Q: The target is a DUF7674 domain-containing protein from unclassified Collinsella: MTEHELNAILMDAFPELKEELTLYMEEDGDGMDTGCFLTHEDVLHPFIDQAFKDEDQQILKRVGAYVERLLNLNDEYAENVAIVGIVEWIALDRPPLASLIPFGPKAQAAISEYRAEGNAQ

The starting antibody Fv, numbered sequentially along each chain, is: VH: DVQLQESGPSLVKPSQTLSLTCSVTGDSLEDYAWSWIRKFPGNRLEYMGYVAWDGVTFYNPSLKSRISITRDTSKNQYYLDLNSVTTEDTATYYCANGRSPYWGQGTLVTVSA VL: DIVLTQSPATLSVTPGNSVSLSCRASQSIYGVLHWYQQKSHESPRLLIKYQKALESGIPSRFSGSGSGTDFTLSINSVETEDFGMYFCQQYLVLPYTFGGGTKLEIK

Backbone model:
């Protein structure tokens, strides 16, 4: 799947980010073809952090559902954006979010692999 | 704002344990994963591993069971222990924040008889 | 492990000229590639994340591009402060790996 297609899914899942994503993509210069690791790291991550500060559990539920939506596409790019671009960041770098986001079964399996591999070593 | 500083011996004998400390200021160890990376003579870089916010670790399989990364959150320090060193472990050792541009200054450790 | 092959090993350039440094991955890494600069007696400095995005404070003469396996760091109008080592790093698959480096030196 293309950057354009995956960024469209991001905008669909989080319509409140549409203006900010559009501005980010204009500055990037590639528009909807902007790399999805960049759009997720530079736009989605701060939005999730703000939802944590605001105690907005509805947004956090939508994040969990979004990750499962990406994983259910059965697409390597979308899977890598979901796992490396979101789940890894939360599991390793954002302790409160790891327990507050209701991750679905595919994301929970990925989190368990990160934790089991570390502990099994 | 975040600063990392490596400390420890500059010379270690073969078969001993190489032990290093990373002191972190400007941020809490409980907020991020924290890494050790080494640079061999000849400019080869090797990612050694990390300790995560909750104490979970990852170790490069190339180091097998020789490596241990631990932390002391009360001192805001994390540590590298590398057992059974050889001259092939001579390198500059860096601590680093995994997603941040913040690296320590590096410390050269020579393994020599 | 994912192998990153950097070329050339050494690149000699007169200040004011432009250069390109290559990094090739042994498999697709979906642009999860970072570029570092390391000058003598300094720690590595992150220049570019995700093949393309300049870190804050990095001059606009640096740019990155690439595809799933082939990545390029370009420096337009090299300045004397740019000489040193350049490394690429993949951040997709543990263990993370680095390229062997390119030394940029004055001609």
């Amino acid at each position: 799947m293309t950057e354009h297609e995956l960024n469209a899914i991001l905008m669909d899942a989080f319509p409140e980010l549409k203006e900010e994503l559009t501005l980010y993509m204009e500055e990037d210069g590639d528009g909807m073809d902007t790399g999805c690791f960049l759009t997720h790291e530079d736009v989605l991550h701060p939005f999730i952090d703000q939802a944590f500060k605001d105690e907005d559990q509805q947004i956090l539920k939508r994040v969990g559902a979004y990750v499962e939506r990406l994983l259910n596409l059965n697409d390597e790019y979308a899977e890598n954006v979901a796992i490396v671009g979101i789940v890894e960041w939360i599991a390793l770098d954002r302790p409160p979010l790891a327990s507050l986001i209701p991750f679905g079964p595919k994301a929970q399996a990925a989190i368990s692999e990160y934790r089991a591999e570390g502990n099994a070593q | 704002d975040v600063q990392l500083q490596e400390s420890g011996p500059s010379l270690v004998k073969p078969s001993q344990t190489l032990s290093l400390t990373c002191s972190v200021t400007g941020d809490s160890l409980e907020d991020y994963a924290w890494s050790w990376i080494r640079k061999f003579p000849g400019n080869r870089l090797e990612y050694m591993g990390y300790v995560a916010w909750d104490g979970v670790t990852f170790y490069n399989p190339s180091l097998k069971s020789r490596i241990s990364i631990t932390r002391d959150t009360s001192k805001n320090q994390y540590y590298l222990d590398l057992n059974s060193v050889t001259t092939e472990d001579t390198a500059t050792y860096y601590c680093a924040n995994g997603r941040s541009p913040y690296w320590g200054q590096g410390t050269l450790v020579t393994v020599s008889a | 492990d994912i192998v990153l092959t950097q070329s050339p090993a050494t690149l000699s350039v007169t200040p004011g000229n432009s250069v390109s440094l290559s990094c090739r991955a042994s498999q697709s890494i979906y642009g999860v590639l970072h570029w570092y600069q390391q000058k003598s007696h300094e720690s590595p400095r992150l220049l570019i994340k995700y093949q393309k995005a300049l870190e804050s404070g990095i001059p606009s003469r640096f740019s990155g591009s690439g595809s799933g396996t082939d990545f390029t760091l370009s420096i337009n109008s090299v300045e004397t402060e740019d000489f040193g080592m350049y490394f690429c790093q993949q951040y997709l698959v543990l263990p993370y790996t680095f390229g062997g480096g390119t030394k940029l030196e004055i001609k």

A: Every structure here, and every gain, loss or lack of change, is computed rather than measured.

Q: What does heavy-chain R99Y do in CDR-H3?

A: This mutant is predicted to bind far worse than the start. Heavy-chain Arg99 forms salt bridges with target Glu41, Glu88 and Asp93 and lies against Trp89. Tyrosine cannot be placed reliably, plausibly because this acidic patch needs a positive partner.

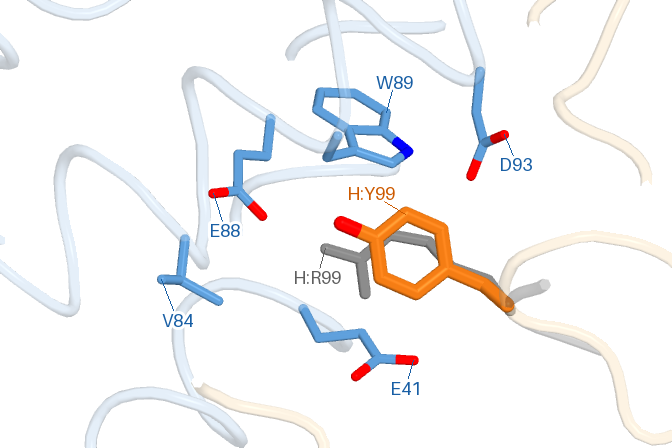
Heavy-chain R99Y, with the old side chain gray, the new one orange, and target Glu41, Glu88, Trp89 and Asp93 blue. In every panel, a dashed line is a polar contact in that particular model; some don't hold up in repeat predictions, and the text doesn't count them.

Q: And heavy-chain R99D?

A: It is predicted to destabilize the complex greatly, leaving no dependable pose. Aspartate would bring negative charge toward the acids that arginine pairs with, so repulsion is likely.

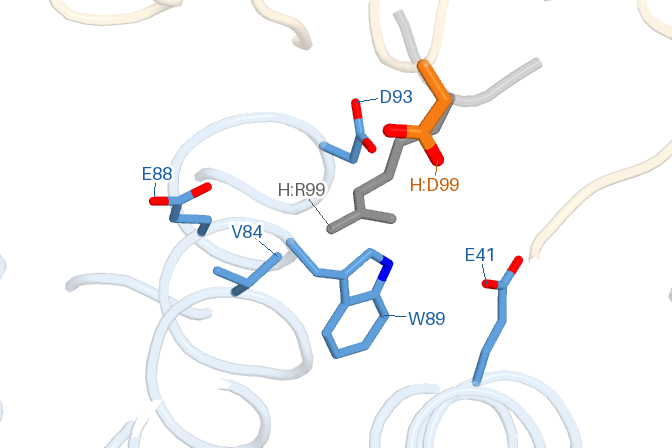
Heavy-chain R99D with target Glu41, Glu88, Trp89 and Asp93.

Q: What about heavy-chain G98A, next door?

A: The mutant is predicted to bind better and becomes the best design so far. Glycine has no steady contact, whereas alanine grazes target Leu92. Heavy-chain Arg99 also settles against that leucine, although heavy-chain Ala33 loses its backbone hydrogen bond to target Asp93. The added methyl may steady the loop.

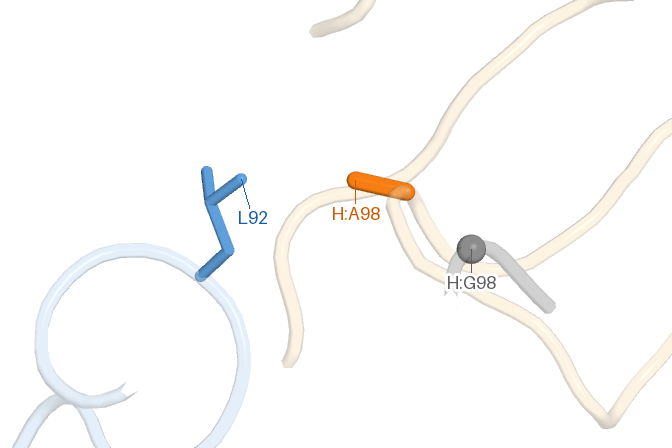
Heavy-chain G98A with target Leu92.

Q: With G98A kept, how does light-chain Y30H fare in CDR-L1?

A: It is predicted to bind worse. Tyrosine hydrogen-bonds to target Glu76 and rests against Glu76, Tyr77 and Asn80. Histidine keeps the Tyr77 contact and hydrogen-bonds to Asn80 but loses Glu76, so its smaller ring probably covers too little of this helix.

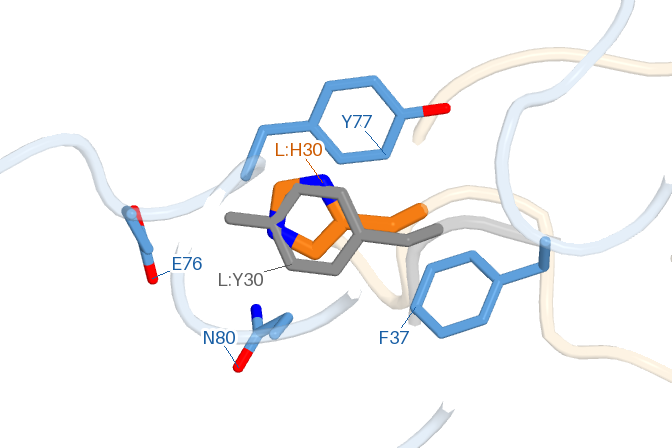
Light-chain Y30H with target Glu76, Tyr77 and Asn80.

Q: What happens with heavy-chain F58I in CDR-H2?

A: This mutant is predicted to bind far worse than the best design so far. Both side chains touch target Gly118, and heavy-chain Tyr50 even gains a hydrogen bond to target Tyr114. The contacts do not explain the loss.

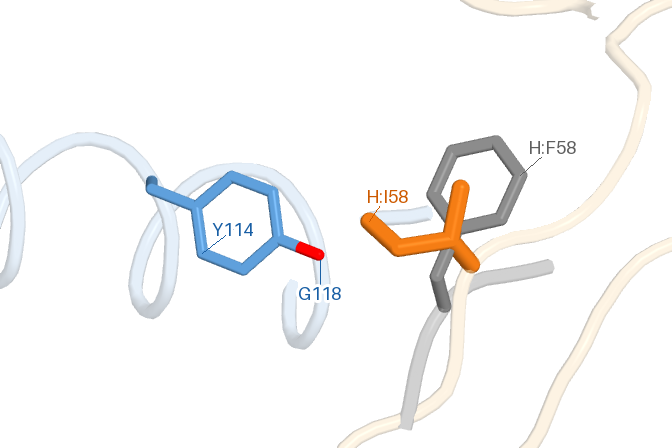
Heavy-chain F58I with target Tyr114 and Gly118.

Q: And light-chain Y30K?

A: Lysine is predicted to destabilize the complex. It touches target Glu76 and Asn80, with a backbone hydrogen bond to the latter, but gives up the Glu76 hydrogen bond and Tyr77 packing. Elsewhere, the heavy chain gains hydrogen bonds while light-chain Lys52 loses its salt bridge to target Asp28. A flexible chain seems a poor substitute for a broad ring.

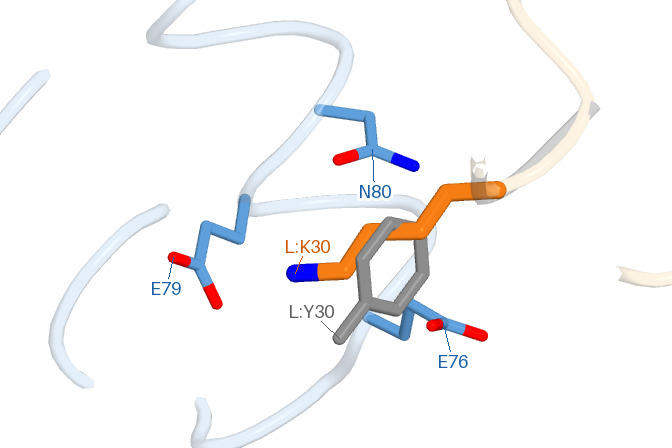
Light-chain Y30K, with the old binder laid onto the new pose, beside target Glu76, Glu79 and Asn80.

Q: What does heavy-chain R99G do?

A: It is predicted to bind far worse, and its pose is uncertain. In the best design so far, arginine lies against target Trp89 and Leu92 and pairs with Asp93. Glycine offers neither reach nor charge.

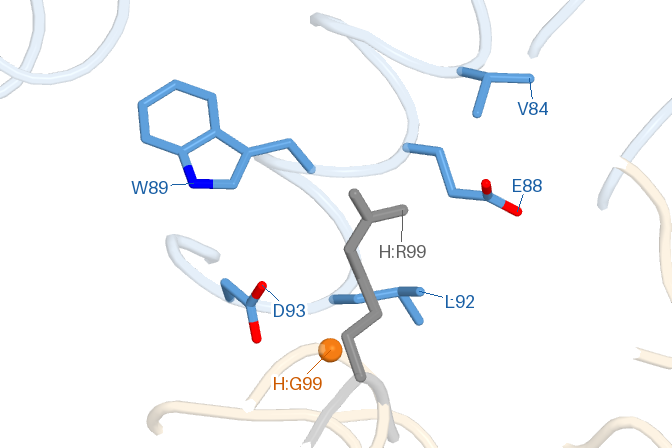
Heavy-chain R99G with target Trp89, Leu92 and Asp93.

Q: How about light-chain L92V in CDR-L3?

A: The mutant is predicted to bind worse. Leucine packs against target Asn80 and Val84, while the shorter valine only skims Val84 and Tyr114. Light-chain contacts with target Tyr77 and Asp28 also disappear, and new heavy-chain hydrogen bonds apparently do not compensate.

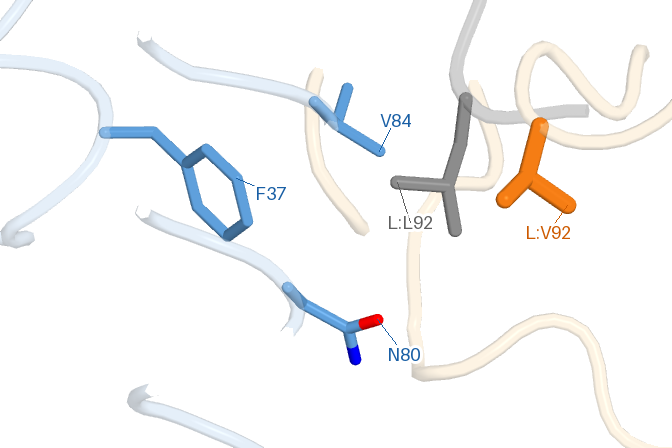
Light-chain L92V with target Phe37, Asn80 and Val84.

Q: And light-chain L92M?

A: Methionine is predicted to destabilize the complex. It meets target Asn80 and Val84 just as leucine does, so the contacts give no clear reason.

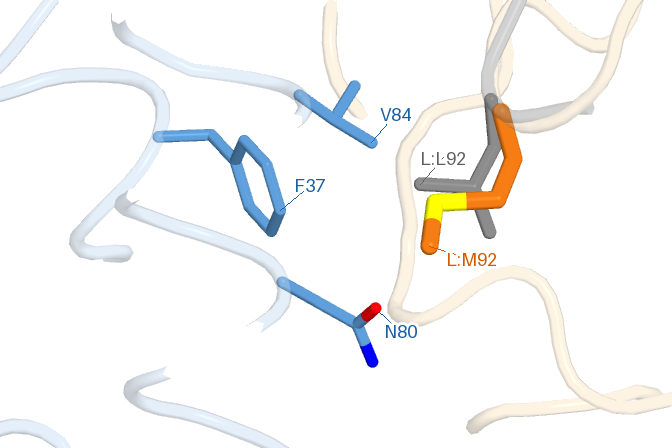
Light-chain L92M with target Phe37, Asn80 and Val84.

Q: What comes of light-chain A53G in CDR-L2?

A: This mutation is predicted to stabilize the complex and is carried forward. Alanine and glycine both just brush target Leu38, but light-chain Lys49 now packs against it. Removing the methyl may let that neighbor settle closer.

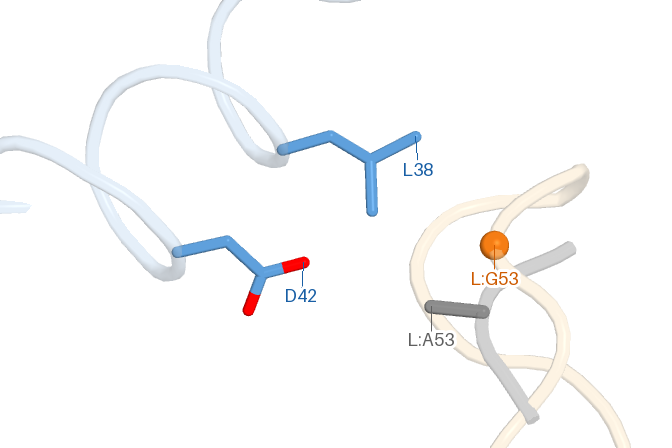
Light-chain A53G with target Leu38 and Asp42.

Q: What about light-chain Y30W?

A: Predicted binding is about the same, so tyrosine stays. Tryptophan keeps the hydrogen bond to target Glu76 and the packing against Glu76 and Tyr77, though not Asn80. Another large aromatic ring seems to serve equally well.

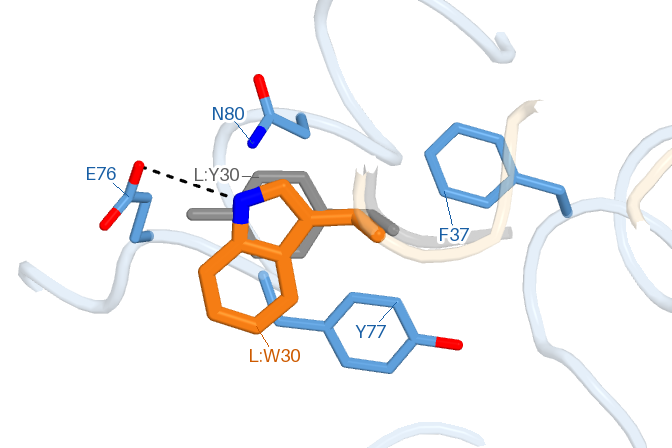
Light-chain Y30W with target Glu76, Tyr77 and Asn80.

Q: And heavy-chain Y32Q in CDR-H1?

A: It leaves predicted stability essentially unchanged and is not kept. In the best design so far, tyrosine only grazes target Leu92, Asp93 and Arg94, while glutamine rests against Asp93. The ring appears to contribute little.

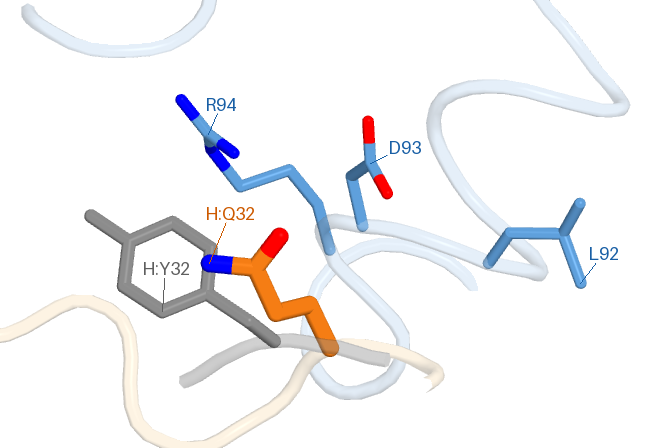
Heavy-chain Y32Q with target Leu92, Asp93 and Arg94.

Q: How does heavy-chain A33E fare beside it?

A: The mutant is predicted to bind worse. Alanine sits against target Leu92, and their backbones share a hydrogen bond. Glutamate trades these contacts for a backbone hydrogen bond to target Asp93, but brings its own negative charge close to that acid, which probably repels it.

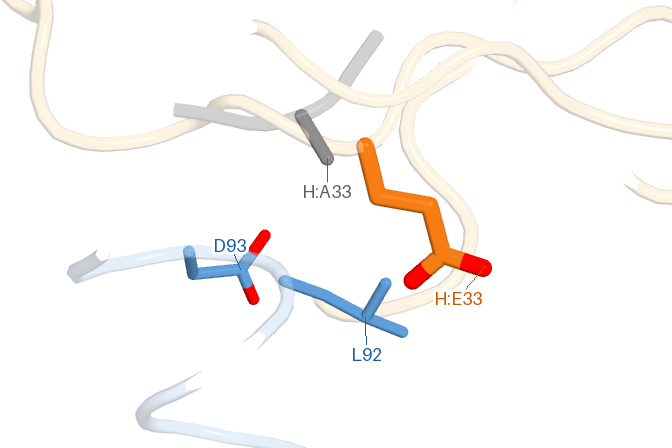
Heavy-chain A33E with target Leu92 and Asp93.

Q: What does light-chain Y91G do in CDR-L3?

A: It is predicted to bind better, giving a new best design so far. Tyrosine makes only glancing contact with target Val84, as glycine does with Val84 and Glu88. However, light-chain Tyr96 gains a hydrogen bond to target Glu88, perhaps because losing the bulky ring lets the loop adjust.

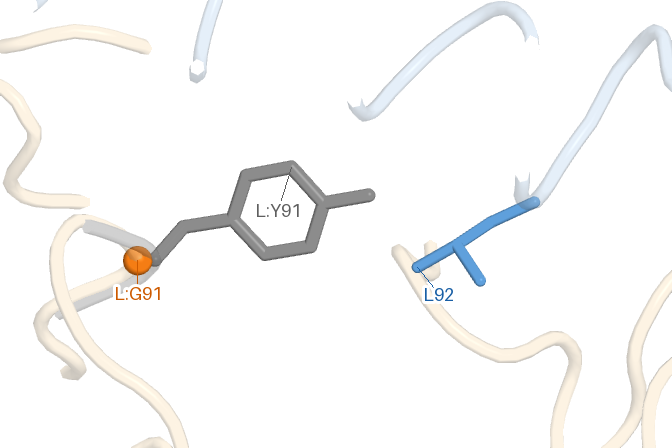
Light-chain Y91G with target Leu92.

Q: What does light-chain L92V do on this background?

A: This time predicted binding hardly changes, and leucine stays. Leucine now packs only against target Asn80, while valine brushes Asn80 and Val84. With light-chain A53G and Y91G in place, there may be less packing to lose.

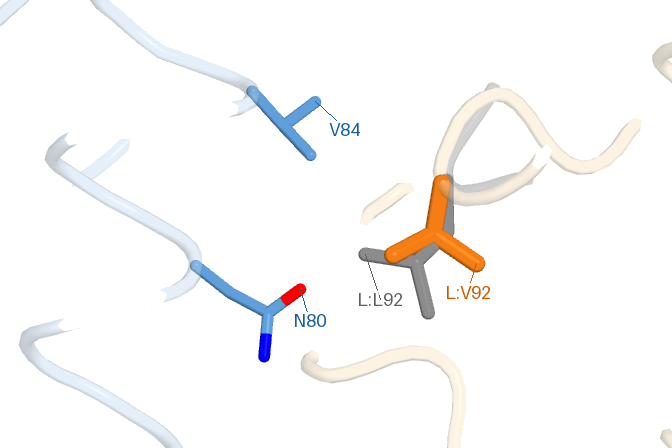
Light-chain L92V with target Asn80 and Val84.

Q: And light-chain Y30F?

A: The mutant is predicted to bind about equally well and is not adopted. Phenylalanine loses the hydrogen bond to target Glu76 but still covers Glu76, Tyr77 and Asn80. This suggests that the ring matters more than the hydroxyl.

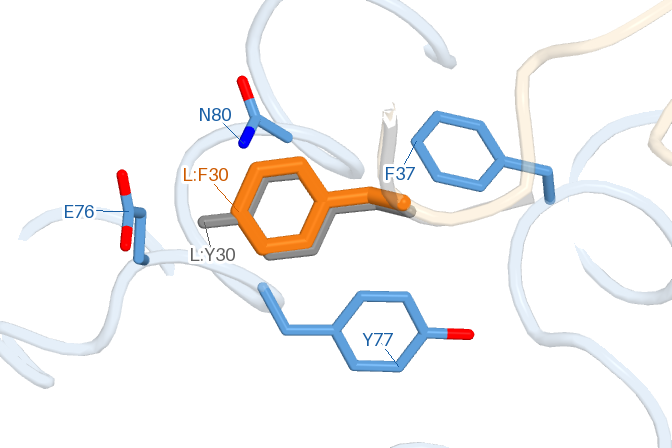
Light-chain Y30F with target Glu76, Tyr77 and Asn80.

Q: What about heavy-chain W53H in CDR-H2?

A: Histidine is predicted to stabilize the complex and is kept. Both rings lie against target Pro95, and light-chain Leu94 loses its contact with target Tyr114, so the contacts leave the gain unexplained.

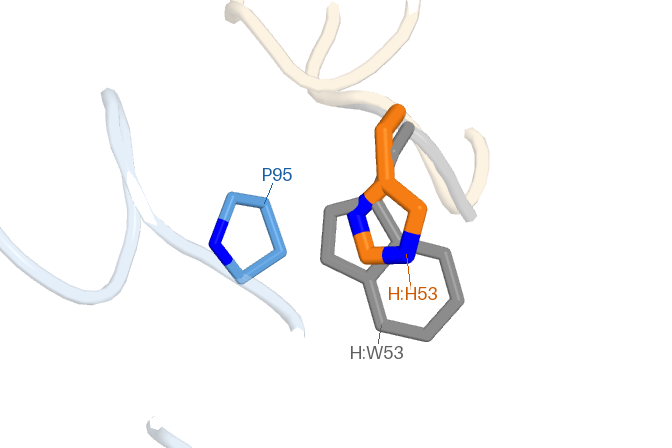
Heavy-chain W53H with target Pro95.

Q: Which design is best overall?

A: It combines heavy-chain G98A and W53H with light-chain A53G and Y91G. It is predicted to bind far better than the start, with a confidently modelled interface: VH: DVQLQESGPSLVKPSQTLSLTCSVTGDSLEDYAWSWIRKFPGNRLEYMGYVAHDGVTFYNPSLKSRISITRDTSKNQYYLDLNSVTTEDTATYYCANARSPYWGQGTLVTVSA VL: DIVLTQSPATLSVTPGNSVSLSCRASQSIYGVLHWYQQKSHESPRLLIKYQKGLESGIPSRFSGSGSGTDFTLSINSVETEDFGMYFCQQGLVLPYTFGGGTKLEIK

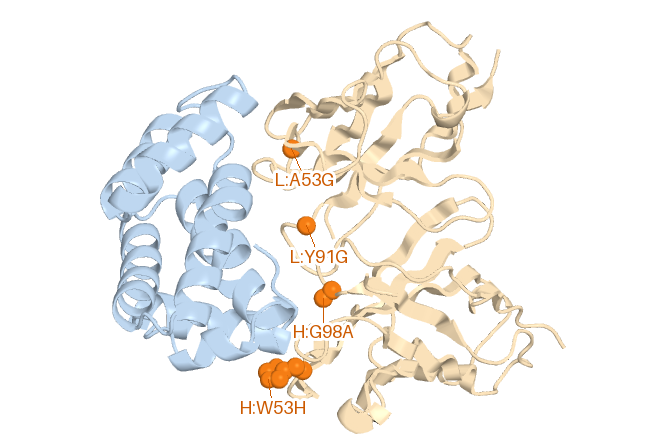
The whole final complex, with the target pale blue, the binder pale orange and side chains that differ from the start as orange spheres.

Q: What does this target want from a binder?

A: The predictions favor arginine at heavy-chain 99, pairing with target Asp93 and lying along Glu88, Trp89 and Leu92. They also favor a large aromatic ring at light-chain 30, phenylalanine at heavy-chain 58 and leucine at light-chain 92, where tolerance of valine depends on the background. Light-chain Lys49 and Lys52 pair with target acids, and light-chain Tyr50 covers target Phe37 and Leu38, though no mutant tests these positions.

Around these contacts, the predictions prefer alanine at heavy-chain 98, histidine at heavy-chain 53 and glycine at light-chain 53 and 91. They argue against replacing heavy-chain Arg99, placing an acid at heavy-chain 33 or isoleucine at heavy-chain 58, and using histidine or lysine at light-chain 30 or methionine at light-chain 92.